# Shaping a minibinder against HybE

The target was the [NiFe]-hydrogenase assembly chaperone HybE from Thiotrichaceae.

Target sequence: MPNEPRVALLVDYFQRIAETQMRDVPILNPQLHVQAIDFQPLADQTWLGVLLTPWFMNLIWLTQVQEAFQLGESRDLQLDSGTYSLQLNYADGIGSFYSASLFSPVLQFTDQATAVLVGEQVLQQLLTPSHNSAAQTSAAKSAKLSRRDFLRGQFS

Starting minibinder sequence: MSPREAFKRLQAVLLEGDPAAAGEVMELQRELESMRGSPEYQIWEFLVKDSIPTLLEQYIERLRQQ

A model of the two together, with the target as the first chain:
Amino acid sequence: MPNEPRVALLVDYFQRIAETQMRDVPILNPQLHVQAIDFQPLADQTWLGVLLTPWFMNLIWLTQVQEAFQLGESRDLQLDSGTYSLQLNYADGIGSFYSASLFSPVLQFTDQATAVLVGEQVLQQLLTPSHNSAAQTSAAKSAKLSRRDFLRGQFS
Amino acid sequence: MSPREAFKRLQAVLLEGDPAAAGEVMELQRELESMRGSPEYQIWEFLVKDSIPTLLEQYIERLRQQ
């Protein structure tokens, strides 16, 4: 499978933001750096992965190029674990992408490797059918991905 | 106050965890709500707004341990 070139561009884009707009922000975790985690193609040839920065960990969905764009919109992503609403965002040099917050801030992670493992585990769970998928799918379709409820279930 | 300054100050106050700052926390939240919809607020919302619920929970928990 060819690599998705937008992934490297996203990493470069957020590295630039870390050095500029976010340099003096109180929620930065100095133990972390920008890293793309497990970006992989979906059956519809879109791409899904996790982006880790010193201040957030987000689910990122890279759709095919569209001729029109809409600011402030969200789009439902259907996965084996359920349906999730992701928000439309833009980055110079990349174009549009969809994102949902998984962790913000990320101060609880003591090192990069721990944060990466958590991101890998979250993505694996999203791509795997749930035992209670009907109930989970119904809740996710009605609202945005709940960071607190999702985390509480995973990190007792 | 700009959205950037309001978000940064709220984060700093919440991270410090001083119970005496509860009034300032409430005022900053009101100021941020009044800024919703502005172009600058939208940029900072994308970058950092999602941190606020988590920081508030931690701040409230510290108050309860007093």
């Amino acid at each position: 499978m060819p690599n998705e070139p937008r992934v490297a561009l996203l990493v470069d884009y957020f590295q630039r933001i870390a050095e500029t707009q976010m340099r003096d922000v109180p929620i930065l975790n100095p133990q972390l750096h920008v890293q793309a985690i497990d970006f992989q193609p979906l059956a519809d040839q879109t791409w899904l992965g996790v982006l880790l920065t010193p201040w957030f960990m987000n689910l990122i969905w890279l759709t095919q190029v569209q001729e029109a764009f809409q600011l402030g919109e969200s789009r439902d992503l259907q996965l084996d674990s359920g349906t999730y609403s992701l928000q439309l965002n833009y980055a110079d040099g990349i174009g549009s992408f969809y994102s949902a917050s998984l962790f913000s801030p990320v101060l609880q992670f003591t090192d990069q490797a721990t944060a990466v493992l958590v991101g890998e585990q979250v993505l694996q769970q999203l791509l795997t059918p749930s035992h209670n998928s009907a109930a989970q799918t119904s809740a996710a379709k009605s609202a945005k991905l709940s960071r607190r409820d999702f985390l509480r279930g995973q990190f007792s | 106050m700009s959205p950037r300054e309001a978000f940064k100050r709220l984060q700093a106050v919440l991270l410090e965890g001083d119970p005496a700052a509860a009034g300032e926390v409430m005022e900053l939240q009101r100021e941020l709500e009044s800024m919703r919809g502005s172009p600058e607020y939208q940029i900072w919302e994308f970058l950092v707004k999602d941190s606020i619920p988590t920081l508030l929970e931690q701040y409230i928990e510290r108050l309860r341990q007093q």

All structures here were modeled, and every verdict on binding is a prediction drawn from those models, not a measurement.

## Helices 1 and 3 against the target's loops

The first step, Q11L in the binder's helix 1, had a positive predicted effect. Gln11 had rested against the target's Pro26 and Ile27, while leucine contacted only Ile27. A nonpolar side chain probably suited this greasy stretch of loop better than a polar amide did. Although binder Lys8 lost contact with target Pro26, and binder Ser51 lost its backbone hydrogen bond to target Ser104, this design became the running best.

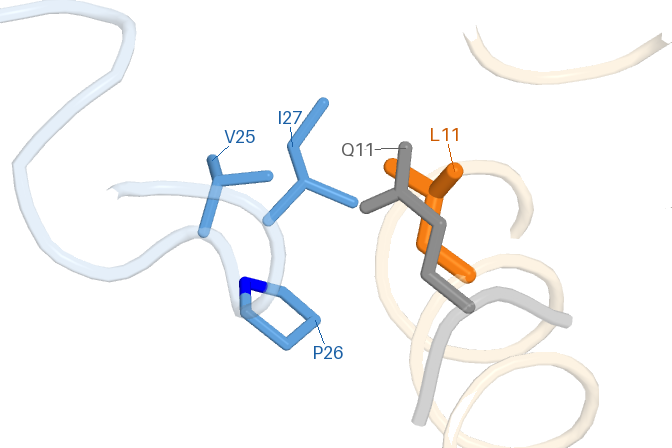
Q11L beside target Val25, Pro26 and Ile27, with the old side chain gray, the new one orange and target residues blue. The close-ups each come from a single predicted structure, whose polar contacts are dashed; the discussion ignores those that don't recur across predictions.

For T54I, in helix 3, the predicted effect was negative. Thr54 had hydrogen-bonded to the backbone of target Ser104 and leaned on Pro105. Isoleucine lay against Ser104 but had no hydroxyl to offer. Binder Ser51 gained hydrogen bonds to that same serine, apparently without making up the loss, and threonine stayed.

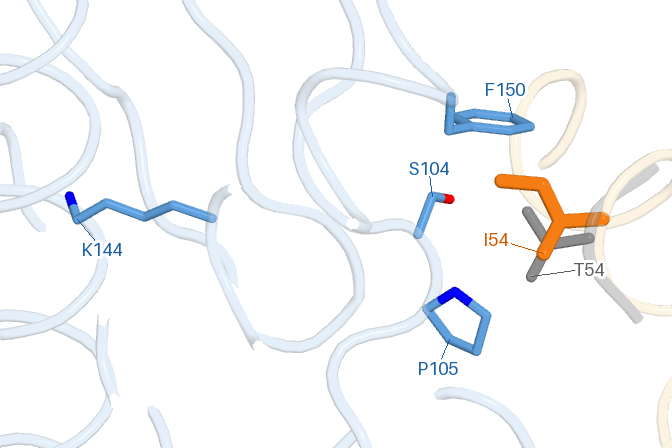
T54I with target Ser104, Pro105, Lys144 and Phe150.

Back in helix 1, L11E had a strongly negative predicted effect. Leu11 had sat against target Ile27, but with glutamate the binder could not be placed reliably. There were no new contacts to inspect, though the cost of bringing a charge to a nonpolar loop was a plausible cause.

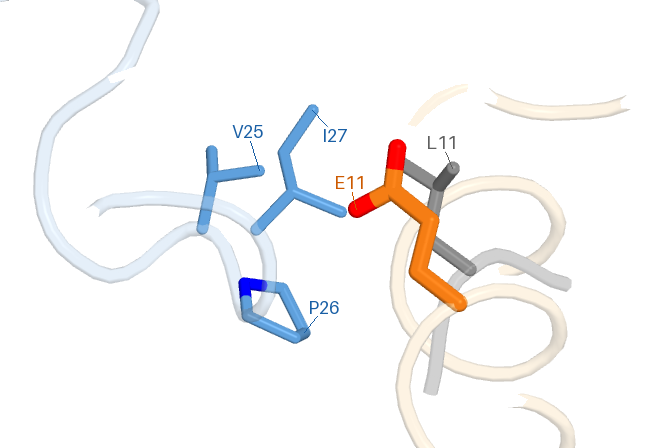
L11E with target Val25, Pro26 and Ile27.

The predicted effect of L55F, in helix 3, was also strongly negative. Leu55 had nestled against target Pro105, and the phenylalanine variant yielded no dependable arrangement of the complex. A large, rigid ring may have been a poor fit there.

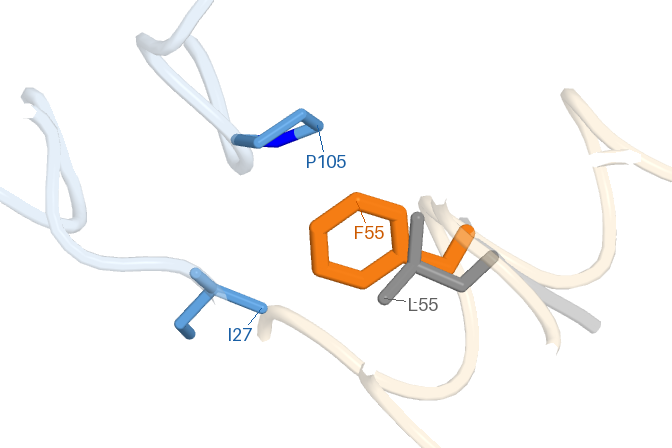
L55F with target Ile27 and Pro105.

L11M came out neutral in the prediction. Methionine kept leucine's contact with target Ile27 and also reached Val25, while binder Ala12 met target Pro26. This suggested that nonpolar character mattered more at position 11 than exact shape or extra reach. The running best kept leucine.

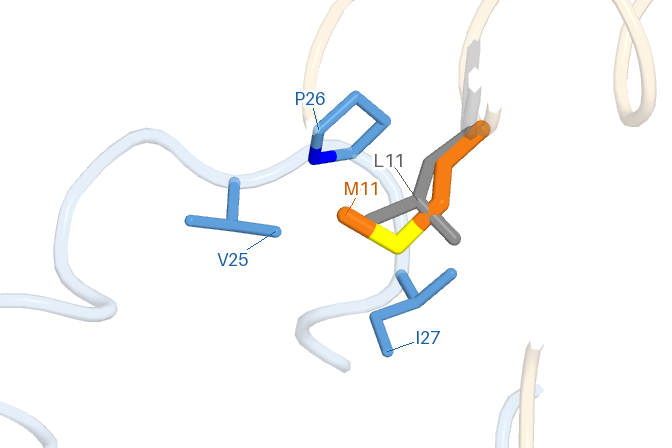
L11M beside target Val25, Pro26 and Ile27.

With S51G, in helix 3, the predicted effect was strongly negative. Ser51 had only grazed the target's Ile27, Trp55, Ser104 and Pro105. Glycine made a backbone hydrogen bond to Ser104, but binder Arg4 and Lys8 lost their salt bridges to target Asp24. The contacts alone did not settle the cause; glycine's flexibility may have loosened the helix.

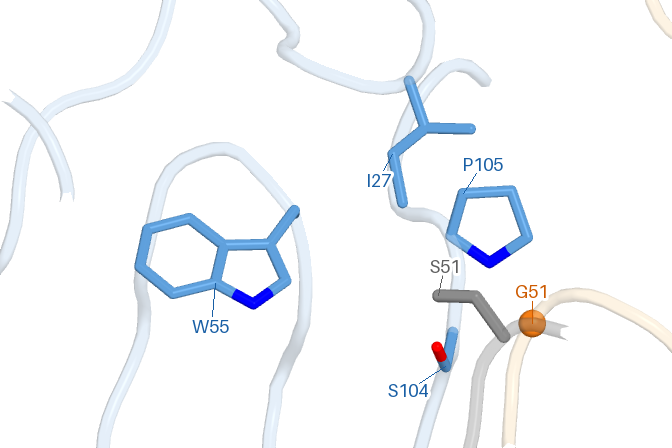
S51G among target Ile27, Trp55, Ser104 and Pro105.

L15F, in helix 1, likewise brought a large negative predicted effect. Leu15 had spanned separate target loops, touching Pro26 and Ile27 on one and Leu107 on the other. Phenylalanine retained only Leu107, and the salt bridges to target Asp24 disappeared again. The smaller, branched leucine seemed better shaped for this junction and was kept.

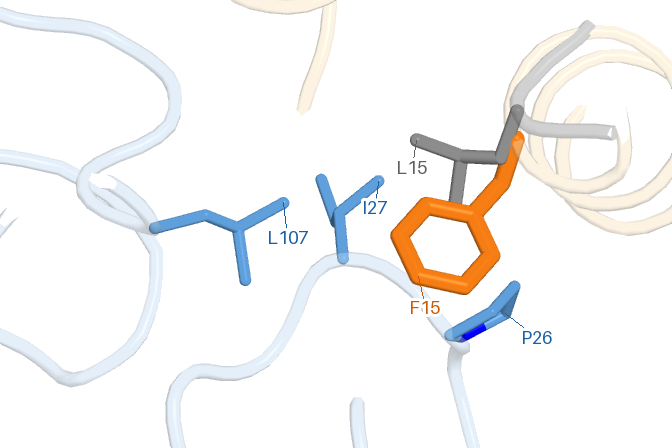
L15F beside target Pro26, Ile27 and Leu107.

## Helix 3 along the target's helix and strands

The prediction for F46Y was neutral. Binder Phe46 had pressed against target Phe14, whereas tyrosine merely brushed Phe14, Asn89 and Tyr90. Elsewhere, binder Arg4 gained a hydrogen bond to the backbone of target Arg23. Close aromatic packing here appeared dispensable, but with nothing gained overall, phenylalanine remained.

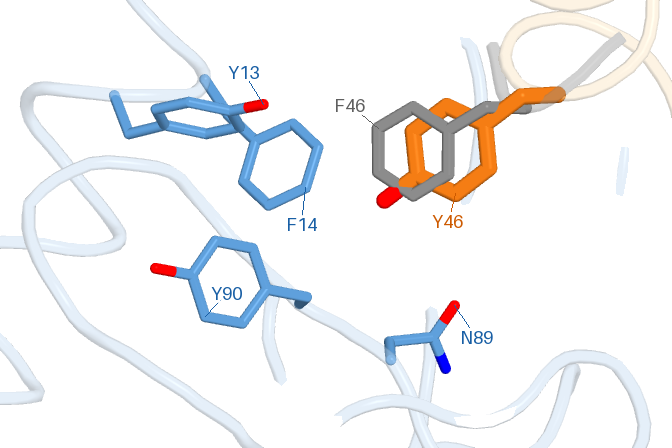
F46Y near target Tyr13, Phe14, Asn89 and Tyr90.

I43F had a strongly positive predicted effect. Binder Ile43 had made no consistent contact with the target, while phenylalanine reached Ile17 on a target helix and Gln21 in the loop beyond it. The longer side chain probably covered surface that isoleucine could not reach, recruiting an idle position into the interface. Phe43 joined Leu11 in the running best.

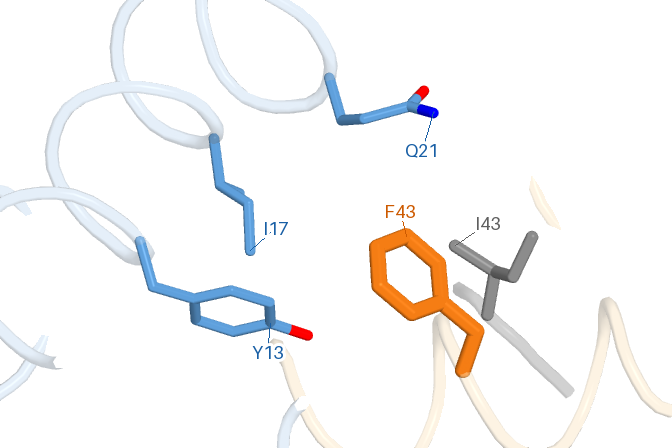
I43F beside target Tyr13, Ile17 and Gln21.

For D50I, the predicted effect was strongly negative. Binder Asp50 had lain against Ser101 on a target strand. Isoleucine instead met the target's Phe14, Asn89 and Phe97 and formed a backbone hydrogen bond to Asn58, as the binder moved to a different placement. Binder residues 51 to 53 gained contacts, but Arg4 and Lys8 came away from target Asp24. The new hydrophobic contacts may have drawn the binder out of a better overall fit.

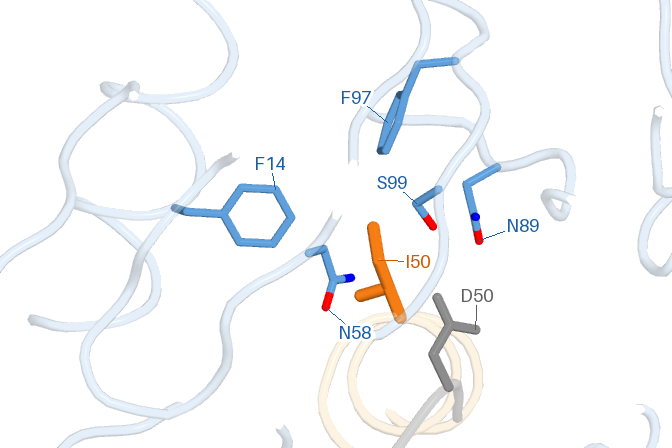
D50I near target Phe14, Asn58, Asn89 and Phe97, with the old binder overlaid on the new pose.

F46N left predicted binding about where it was. Binder Phe46 had contacted target Phe14 and Asn89, and asparagine exchanged that packing for a hydrogen bond to Asn89. Binder Arg4 also bonded to the backbone of target Gln21. Together with the tyrosine result, this pointed to a tolerant position beside both polar and nonpolar neighbors. The substitution was not carried forward.

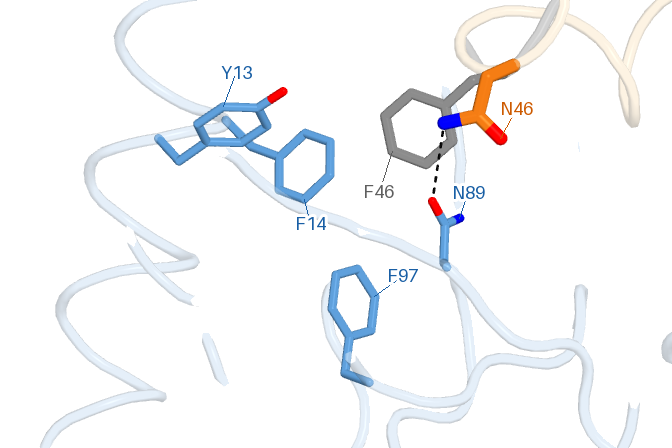
F46N near target Tyr13, Phe14, Asn89 and Phe97.

The predicted effect of W44F was neutral too. Binder Trp44 had covered the target's Gln21, Met22 and Val25, and the smaller ring kept only Gln21, whose backbone again accepted a hydrogen bond from binder Arg4. Either tryptophan's extra reach contributed little or the new bond offset its loss. Trp44 stayed.

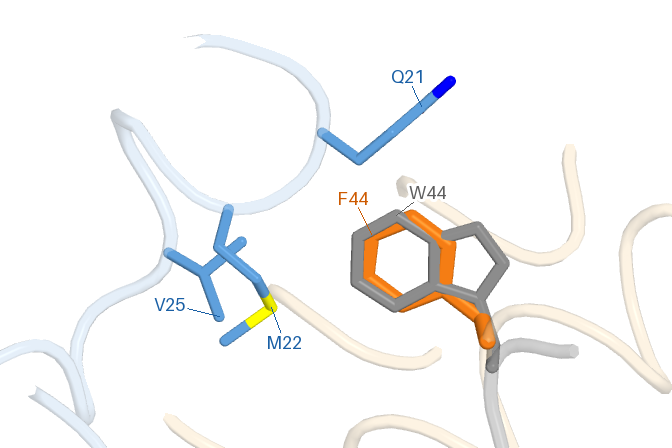
W44F beside target Gln21, Met22 and Val25.

## Between the target's Ile27 and Pro105

L55F was tried again, now with Phe43 present, and its predicted effect was strongly negative. Where leucine had touched target Pro105, the ring touched both Pro105 and Ile27. However, the binder shifted, and its Val48 lost contact with target Ile27. This supported the idea that extra bulk at position 55 disturbed the surrounding fit.

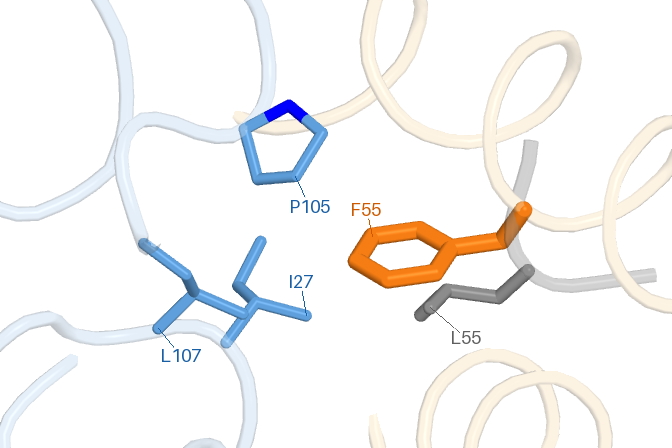
L55F beside target Ile27, Pro105 and Leu107.

S51R produced a large negative predicted effect. Serine had been in faint contact with the target's Ile27, Trp55, Ser104 and Pro105, and the arginine variant could not be positioned with confidence. A long, charged side chain probably had no room among these mostly nonpolar neighbors. Since glycine had also fared poorly, serine may have offered small size without excessive flexibility.

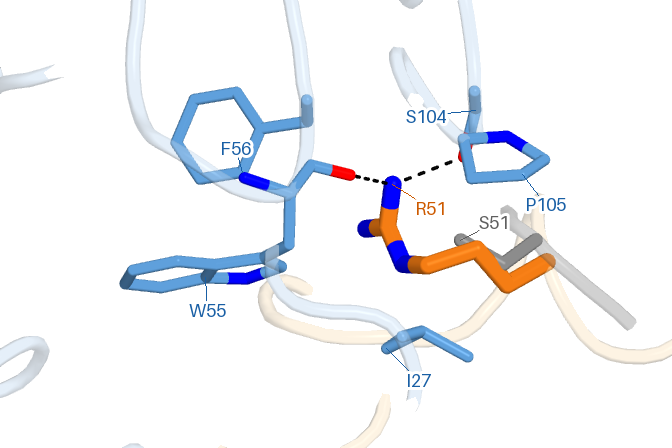
S51R with target Ile27, Trp55, Phe56, Ser104 and Pro105.

## Around the target's Arg152 and Asp24

With P53R, in helix 3, the predicted effect was positive. Pro53 had rested on target Leu151. Arginine ended up near target Arg152, a pairing of like charges that did not explain the gain. But the binder also shifted, and its Glu57 formed a salt bridge with Arg152, while its Val48 left target Ile27. The benefit may have come from that bridge or from removing a proline, which tends to kink a helix. Arg53 entered the running best.

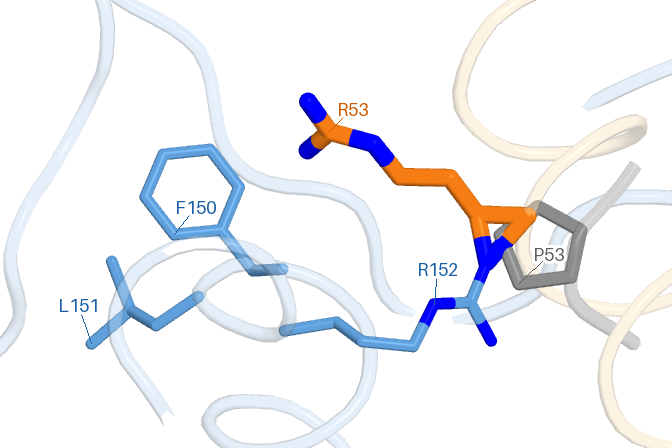
P53R near target Phe150, Leu151 and Arg152.

K8V, in helix 1, was neutral in the prediction. Lys8 had formed a salt bridge with target Asp24 and touched Val25; valine kept only the Val25 contact. The binder moved, also breaking the bridges from its Arg4 to target Asp24 and from its Glu57 to target Arg152. That so little changed suggested these charge pairs were not essential, and cast doubt on them as explanations for earlier outcomes. Lysine was retained.

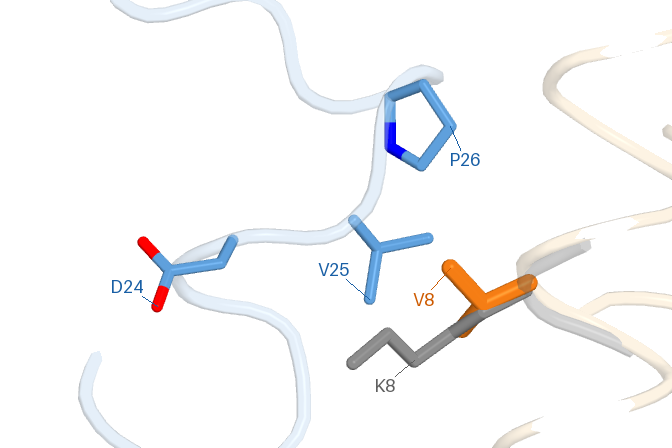
K8V beside target Asp24, Val25 and Pro26.

## The interface as a whole

The best design overall was Q11L+I43F+P53R. Its predicted binding was far better than that of the starting design, and its interface was modeled with confidence.

Final sequence: MSPREAFKRLLAVLLEGDPAAAGEVMELQRELESMRGSPEYQFWEFLVKDSIRTLLEQYIERLRQQ

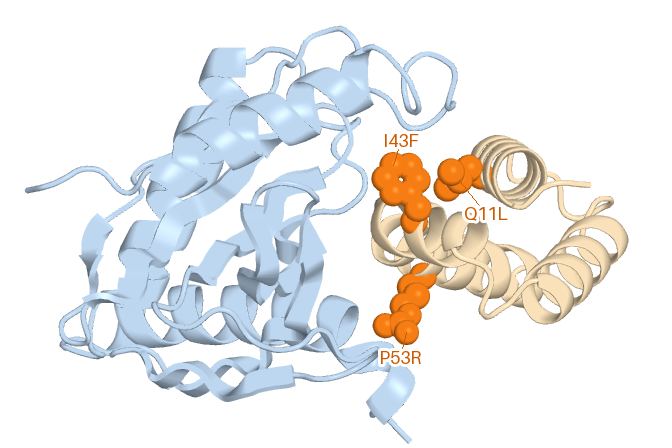
The final complex, with the target pale blue, the binder pale orange and side chains that differ from the start as orange spheres.

The predictions favored well-fitted hydrophobic side chains on helices 1 and 3. On helix 1, that meant leucine or methionine at position 11 against target Ile27, and leucine at 15 between target Pro26, Ile27 and Leu107. On helix 3, it meant phenylalanine at 43 reaching target Ile17 and Gln21, and leucine at 55 on target Pro105. Binder Leu47 and Val48 also lay against target Met22, though neither was varied.

Among the binder's polar residues, the predictions favored Asp50, the small Ser51, and Thr54 with its hydrogen bond to the backbone of target Ser104. They also preferred arginine to proline at 53. There was latitude elsewhere: position 8 accepted valine, 44 accepted phenylalanine, and 46 accepted tyrosine or asparagine.

The choices to avoid, by these predictions, were glutamate at 11, phenylalanine at 15 or 55, glycine or arginine at 51, and isoleucine at 50 or 54. A larger ring helped where a side chain had fallen short of HybE, and hurt where a leucine already fitted against its loops.